# Substitutions in a nanobody designed against a bacterial GIY-YIG nuclease family protein

Target, a bacterial GIY-YIG nuclease family protein (possibly a single domain): MKITWKRCFTYKDACDYTGVIYLHEWDEKPFYWGKAHNSFFGGHQRKHNTNKMSGRYNSGYSHWIEGCLRHGASLYIGELDTEALNSINEVENYLMSTYASEMNKKKSIFKELNLLHEGEIPKSIIRYIN

Starting nanobody, numbered sequentially along the chain: QVQLVESGGGLVQPGGSLRLSCAASGSIANTISMGWYRQAPGKQRELVAHITKNGGEYYADSVKGRFTISRDNAKNTVYLQMNSLKPEDTAVYYCNERSGRRTDDSGSILVKFNSWGQGTQVTVSS

All structures and binding effects described here were computed, and none was measured.

## 1. T103D

In the starting design, which served as the first reference, the binder's CDR3 residue T103 only grazed target L116. Replacing it with aspartate was predicted to improve binding greatly. D103 held no lasting contact, but binder R102 and I109 both began to pack against target I126, suggesting an indirect benefit through the conformation of the loop. This mutant became the reference.

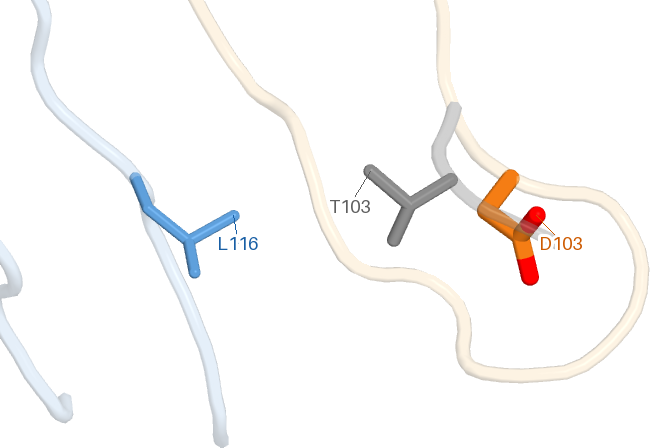
T103D near target L116, with the old side chain in gray, the new one in orange and target residues in blue. Here and below, any dashes link polar atoms that lie close in one sampled model; the discussion ignores those that don't recur across predictions.

## 2. R102W

The neighbouring CDR3 residue, R102, lay against target I126. With tryptophan in its place, predicted affinity fell sharply, and the substitution was not kept. The mutant could not be placed reliably on the target, leaving the cause uncertain. In this sequence context, exchanging a flexible cation for a rigid ring may have unsettled the loop.

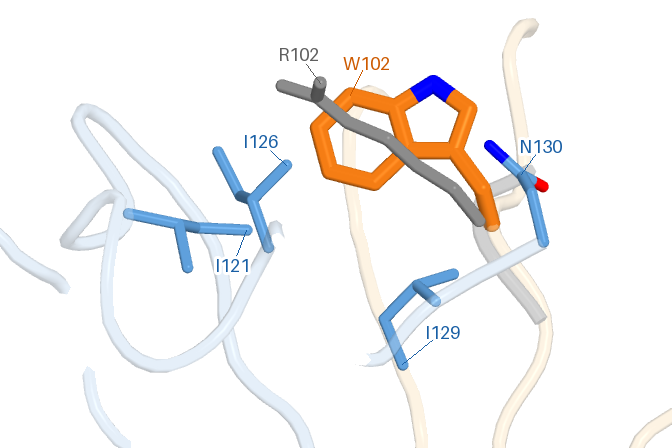
R102W with target I121, I126, I129 and N130.

## 3. I32H, R98L, S108V and F113L

In CDR1, I32 packed against target Y128 and I129. In CDR3, R98 contacted target Y94 and F110, hydrogen-bonded to T98 and formed a salt bridge with E112; S108 skirted target L116, H117, E118 and I121; and F113 rested on target E112 and L113, with a backbone hydrogen bond to N114.

Together, the four substitutions were expected to hurt binding severely and were discarded. No dependable binding geometry emerged. Leucine cannot reproduce the polar side-chain interactions of R98, but the loss could not be assigned to any one change.

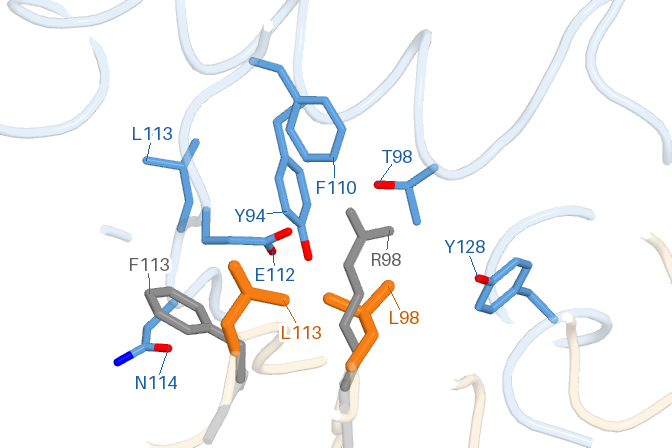
R98L and F113L, superposed on the reference pose, with target Y94, T98, F110, E112, L113 and N114.

## 4. F113L

This mutant changed only F113, the CDR3 residue that met target E112, L113 and N114. Predicted affinity was lower, so phenylalanine stayed. The leucine retained only the contact with target E112, and binder R102 and I109 lost their packing on target I126. The broad aromatic ring probably helped seat the loop in a way that a smaller, branched side chain could not.

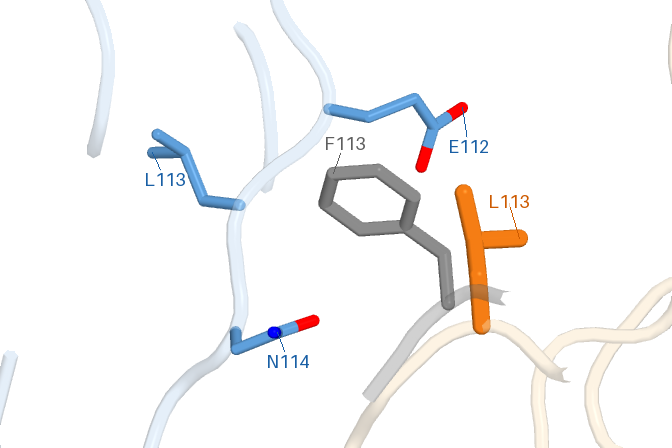
F113L with target E112, L113 and N114.

## 5. S108Y

Binder S108, in CDR3, lay in light contact with target I121 and the strand from L116 to E118. Introducing tyrosine was predicted to impair binding strongly, and the reference was unchanged. The model gave no credible complex. Because this position adjoined I109, whose backbone paired with the target strand, a bulky ring may have crowded the pairing.

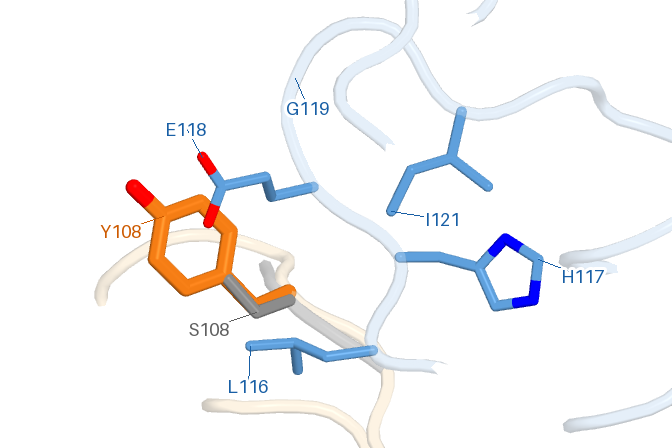
S108Y with target L116, H117, E118, G119 and I121.

## 6. N54F, D104G, I109T and V111I

N54 in CDR2 brushed target R127, while D104 in CDR3 had no stable partner. Further along CDR3, I109 and V111 formed backbone-to-backbone hydrogen bonds with target H117 and L115, respectively, and I109 also packed among target H117, I121, I126 and I129.

The modelled interface deteriorated badly, with no well-defined pose, and the set was dropped. Placing a smaller, polar threonine in the largely hydrophobic site of I109 was a plausible cause, although its effect was not isolated.

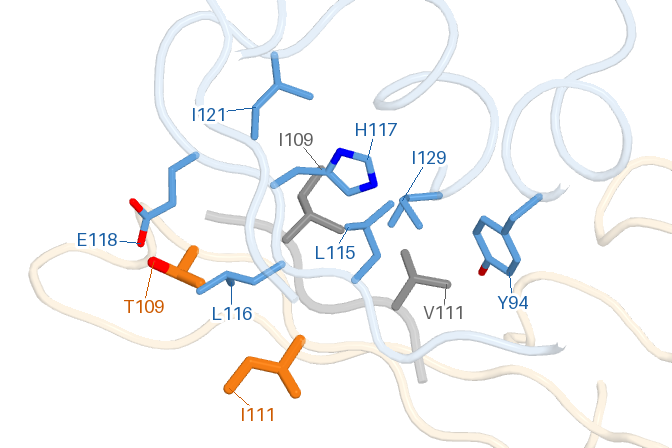
I109T and V111I, overlaid on the reference pose, with target L115, L116, H117, I121 and I129.

## 7. R101D

R101 in CDR3 made only marginal contact with target I129. Reversing its charge was expected to hurt binding, and arginine was retained. D101 found no steady partner. Binder Y58 gained a contact with target K107, but binder R102 and I109 no longer packed on target I126. Another negative charge near the binder's D103, D104 and D105 may have shifted the loop.

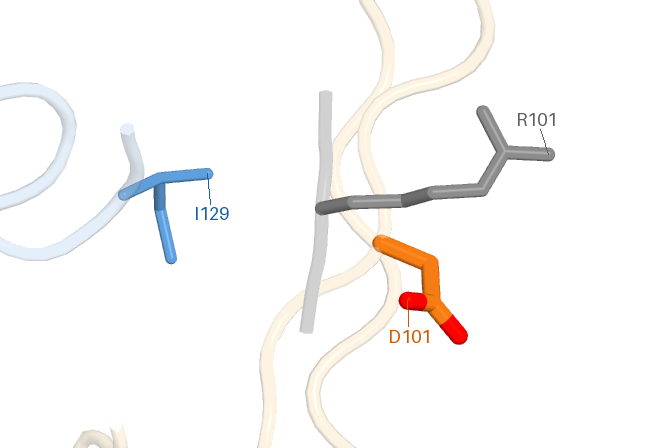
R101D with target I129.

## 8. K112N

The binder's K112, in CDR3, packed against target N114. Predicted affinity was far lower with asparagine, which was not carried forward. The position of the mutant on the target was unresolved, and one lost contact hardly explained so large an effect. Asparagine is shorter than lysine and less suited to extended strands, so it may have weakened the adjacent backbone pairing.

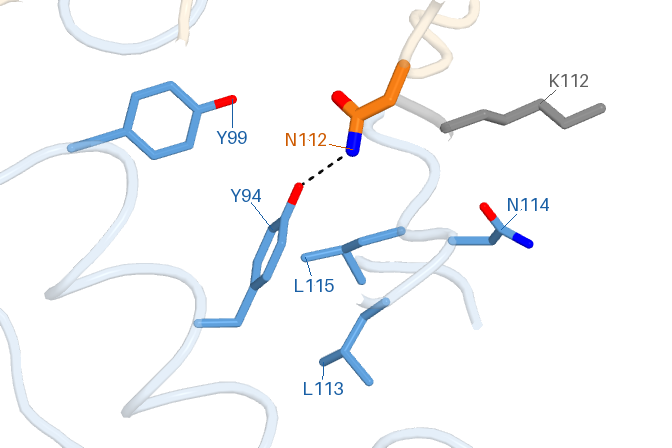
K112N with target Y94, Y99, L113, N114 and L115.

## 9. I32F, S108Y, I109T and F113Y

These substitutions involved I32 in CDR1, which lay on target Y128 and I129, and three CDR3 residues: S108 at the edge of the target strand, I109 against target H117, I121, I126 and I129, and F113 on target E112 to N114.

The combination was predicted to impair binding severely and was set aside. It yielded no trustworthy pose. Since S108Y alone had behaved similarly, the mutant revealed little about the other three changes.

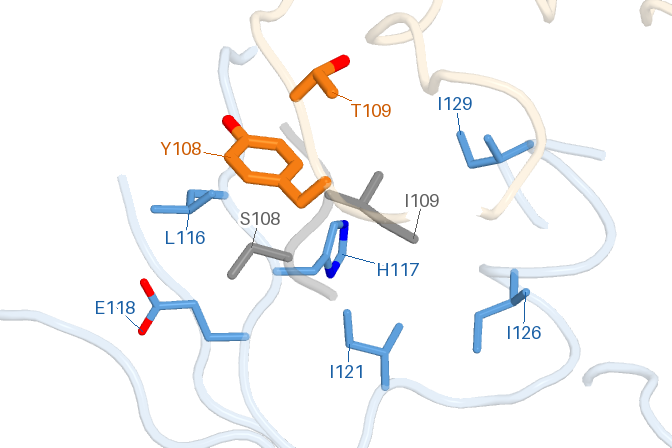
I109T and S108Y, superposed on the reference pose, with target L116, H117, E118, I121, I126 and I129.

## 10. A29F

A29 in CDR1 had no persistent contact with the target. When it was replaced by phenylalanine, predicted affinity rose, and the mutant became the reference. F29 packed against the target's C-terminal N130 and formed a backbone hydrogen bond to it, so the larger residue appeared to extend the interface. Elsewhere, binder H50 gained a hydrogen bond to the backbone of target S97, while binder R98 lost its bond to target T98.

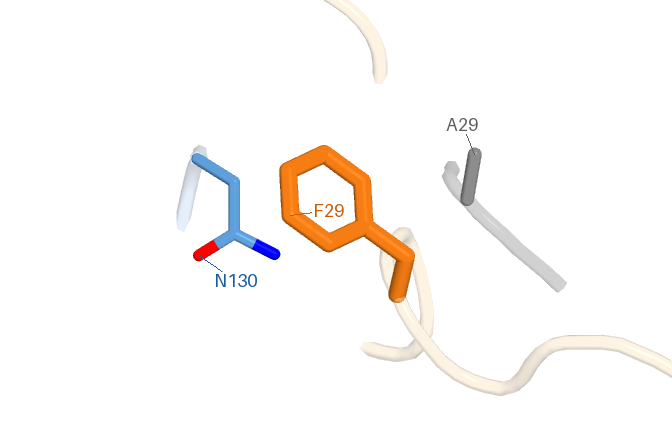
A29F with target N130.

## 11. F113L

F113L was next examined in the reference carrying T103D and A29F, where binder F113 packed on target F110 and E112 and kept its backbone bond to N114. Here the modelled interface deteriorated markedly, and phenylalanine was again retained. Leucine contacted only target E112, and the framework residue Y37 also lost its packing on target F110. The ring of F113 may therefore have supported a small aromatic cluster spanning the two proteins.

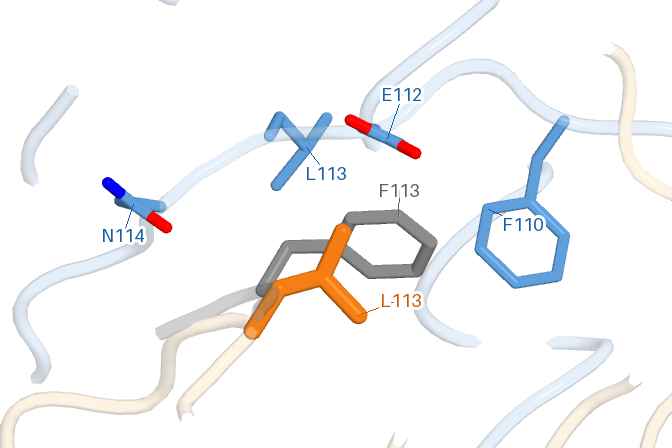
F113L with target F110, E112, L113 and N114.

## 12. R102K

In this reference, CDR3 residue R102 only glanced off target I126 and I129. The charge-conserving change to lysine was expected to hurt binding considerably and was not adopted. K102 still brushed target I129, though no longer I126. So small a difference in contacts did not account for the result, but positive charge alone was apparently insufficient here.

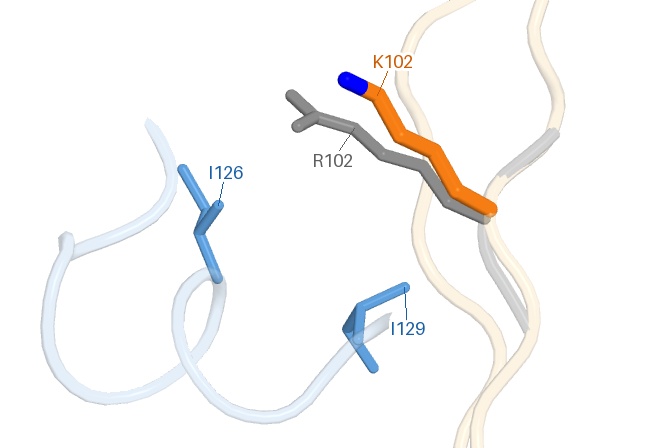
R102K with target I126 and I129.

## 13. R98E

R98 in CDR3 now packed against target Y94 and F110 and hydrogen-bonded to the backbone of target K111 and L113. Predicted affinity dropped steeply with glutamate, leaving the reference in place. No convincing complex was obtained. A carboxylate cannot donate hydrogen bonds to backbone carbonyls as arginine does, and it might also have been repelled by target E112.

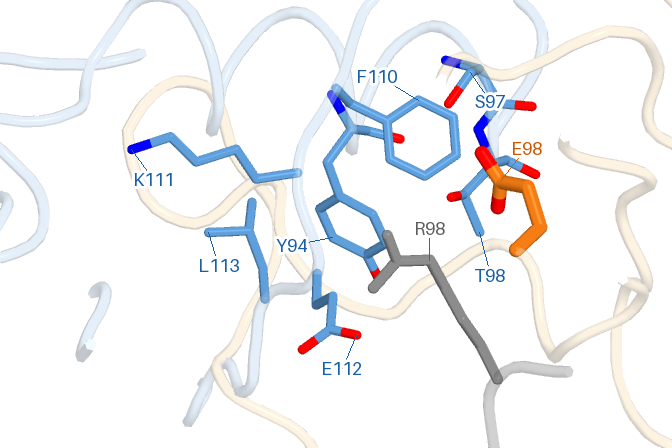
R98E, overlaid on the reference pose, with target Y94, F110, K111, E112 and L113.

## 14. I32Y, K53M, Y58F and S108I

I32 in CDR1 contacted target Y128 and I129. In CDR2, K53 packed on target Y128 and hydrogen-bonded to its backbone and to N130, while Y58 rested on target S97. S108 in CDR3 lightly touched the target strand and I121.

Predicted affinity was much lower for this mutant, which lacked a reliable pose and was abandoned. Removal of the K53 amine or added bulk at binder positions 32 and 108 could each have contributed.

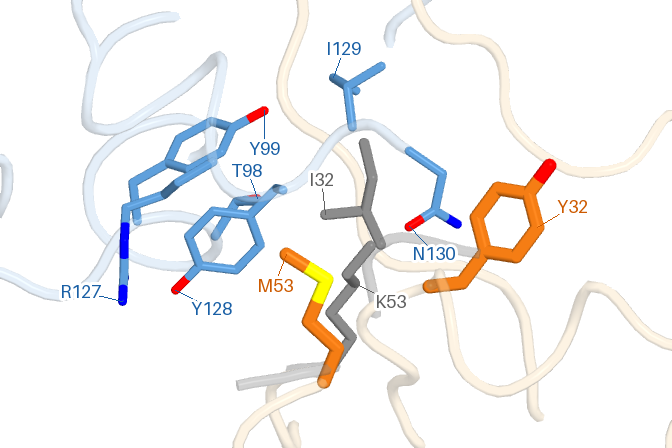
I32Y and K53M, superposed on the reference pose, with target R127, Y128, I129 and N130.

## 15. N54M, Y58F, R102W and G107N

In CDR2, N54 packed on target Y128 and Y58 on target S97. In CDR3, R102 was in slight contact with target I126 and I129, and G107 with target I121. The four substitutions together were predicted to improve binding, and all passed into the new reference.

M54 packed against both target R127 and Y128, as might suit a long, flexible, nonpolar side chain, and binder S108 gained packing on target E118. F58 had no steady contact, W102 grazed target I121 and I129, and N107 grazed I121. No single substitution could be credited. R102W had been strongly unfavourable alone in an earlier reference, so its effect seemed to depend on the surrounding sequence.

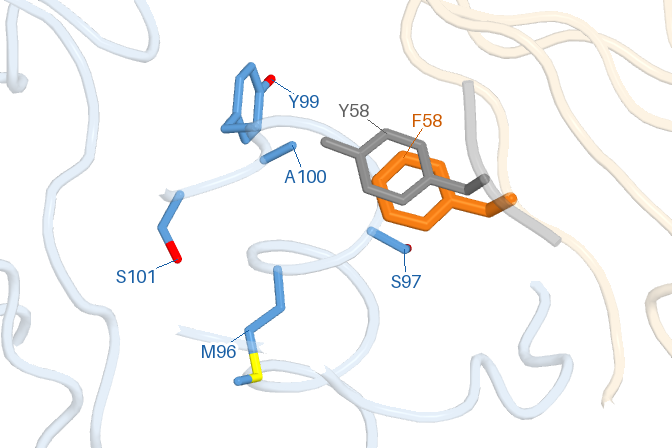
Y58F with target M96, S97, Y99, A100 and S101.

## 16. I109F

I109 in CDR3 remained paired with the backbone of target H117 and nestled among H117, I121, I126 and I129. Phenylalanine at this position was expected to hurt binding greatly, so isoleucine stayed. The mutant could not be positioned with confidence. Although also hydrophobic, the ring was probably too large or the wrong shape for this site.

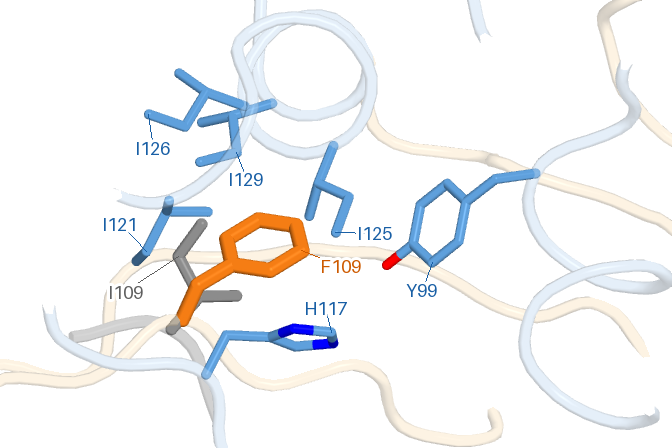
I109F with target Y99, H117, I121, I125, I126 and I129.

## 17. D105G

D105 in CDR3 had no lasting interaction with the target. With glycine, predicted affinity was essentially unchanged, and the reference was kept. G105 likewise made no steady contact, although binder W102 settled against target I129. The aspartate side chain appeared to contribute little to recognition.

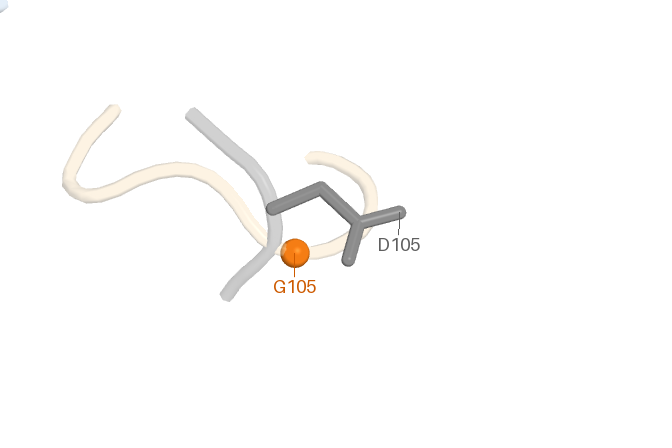
D105G, with no target residue close enough to be drawn.

## 18. N30Y, M54V, R101W and N107K

M54 in CDR2 packed on target R127 and Y128. The other residues made only faint contacts: N30 in CDR1 with target N130, and R101 and N107 in CDR3 with target I129 and I121, respectively.

The modelled interface deteriorated drastically, and none of these substitutions was retained. No clear pose remained to interpret. Valine lacks the reach of methionine, but the two new aromatic rings or the relocated positive charge could also have been responsible.

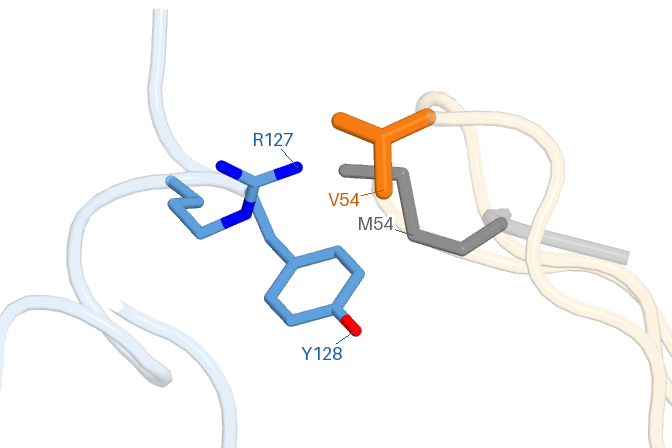
M54V with target R127 and Y128.

## The resulting design and what the target favours

The best design overall was mutant 15, carrying A29F, N54M, Y58F, R102W, T103D and G107N. Its interface was modelled with confidence, and its predicted affinity was far higher than that of the starting nanobody.

Final sequence: QVQLVESGGGLVQPGGSLRLSCAASGSIFNTISMGWYRQAPGKQRELVAHITKMGGEFYADSVKGRFTISRDNAKNTVYLQMNSLKPEDTAVYYCNERSGRWDDDSNSILVKFNSWGQGTQVTVSS

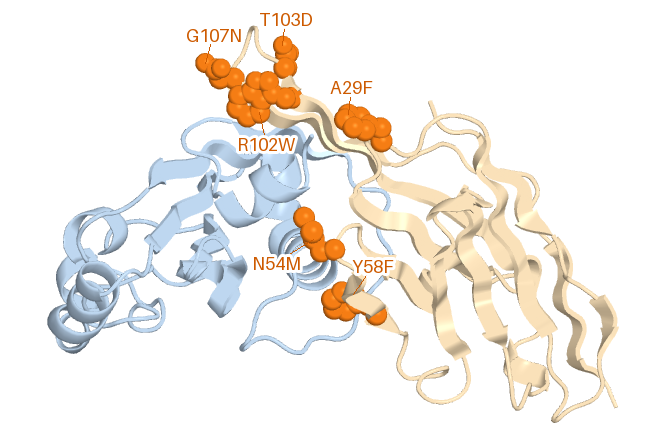
The final complex, with the target in pale blue, the binder in pale orange and side chains that differ from the start as orange spheres.

The predictions favoured a CDR3 that paired with the target's strand, binder I109 with H117 and binder V111 with L115, while binder L110 packed on target L116. Position 109 suited a branched aliphatic side chain against target I121, I126 and I129. Phenylalanine was preferred at binder position 113, where it joined framework Y37 and W116 around target F110. Position 98 suited arginine, which could both pack on target Y94 and donate hydrogen bonds to the target's backbone.

The target's C-terminal residues formed a further contact area, met by hydrophobic binder residues F29, I32 and M54 and by hydrogen bonds from K53. Of these, only F29 was tested alone. Nearby, binder H50 and T52 engaged target S97 and T98.

The predictions argued against aromatic bulk at binder positions 108 and 109, leucine at 113, asparagine at 112, lysine at 102, and acidic residues at 98 and 101. Tryptophan at 102 was accepted only alongside other changes. Positions with little direct contact could not be assumed neutral: glycine at 105 made little difference, whereas aspartate at 103 brought a large predicted gain, probably by adjusting how CDR3 met the target.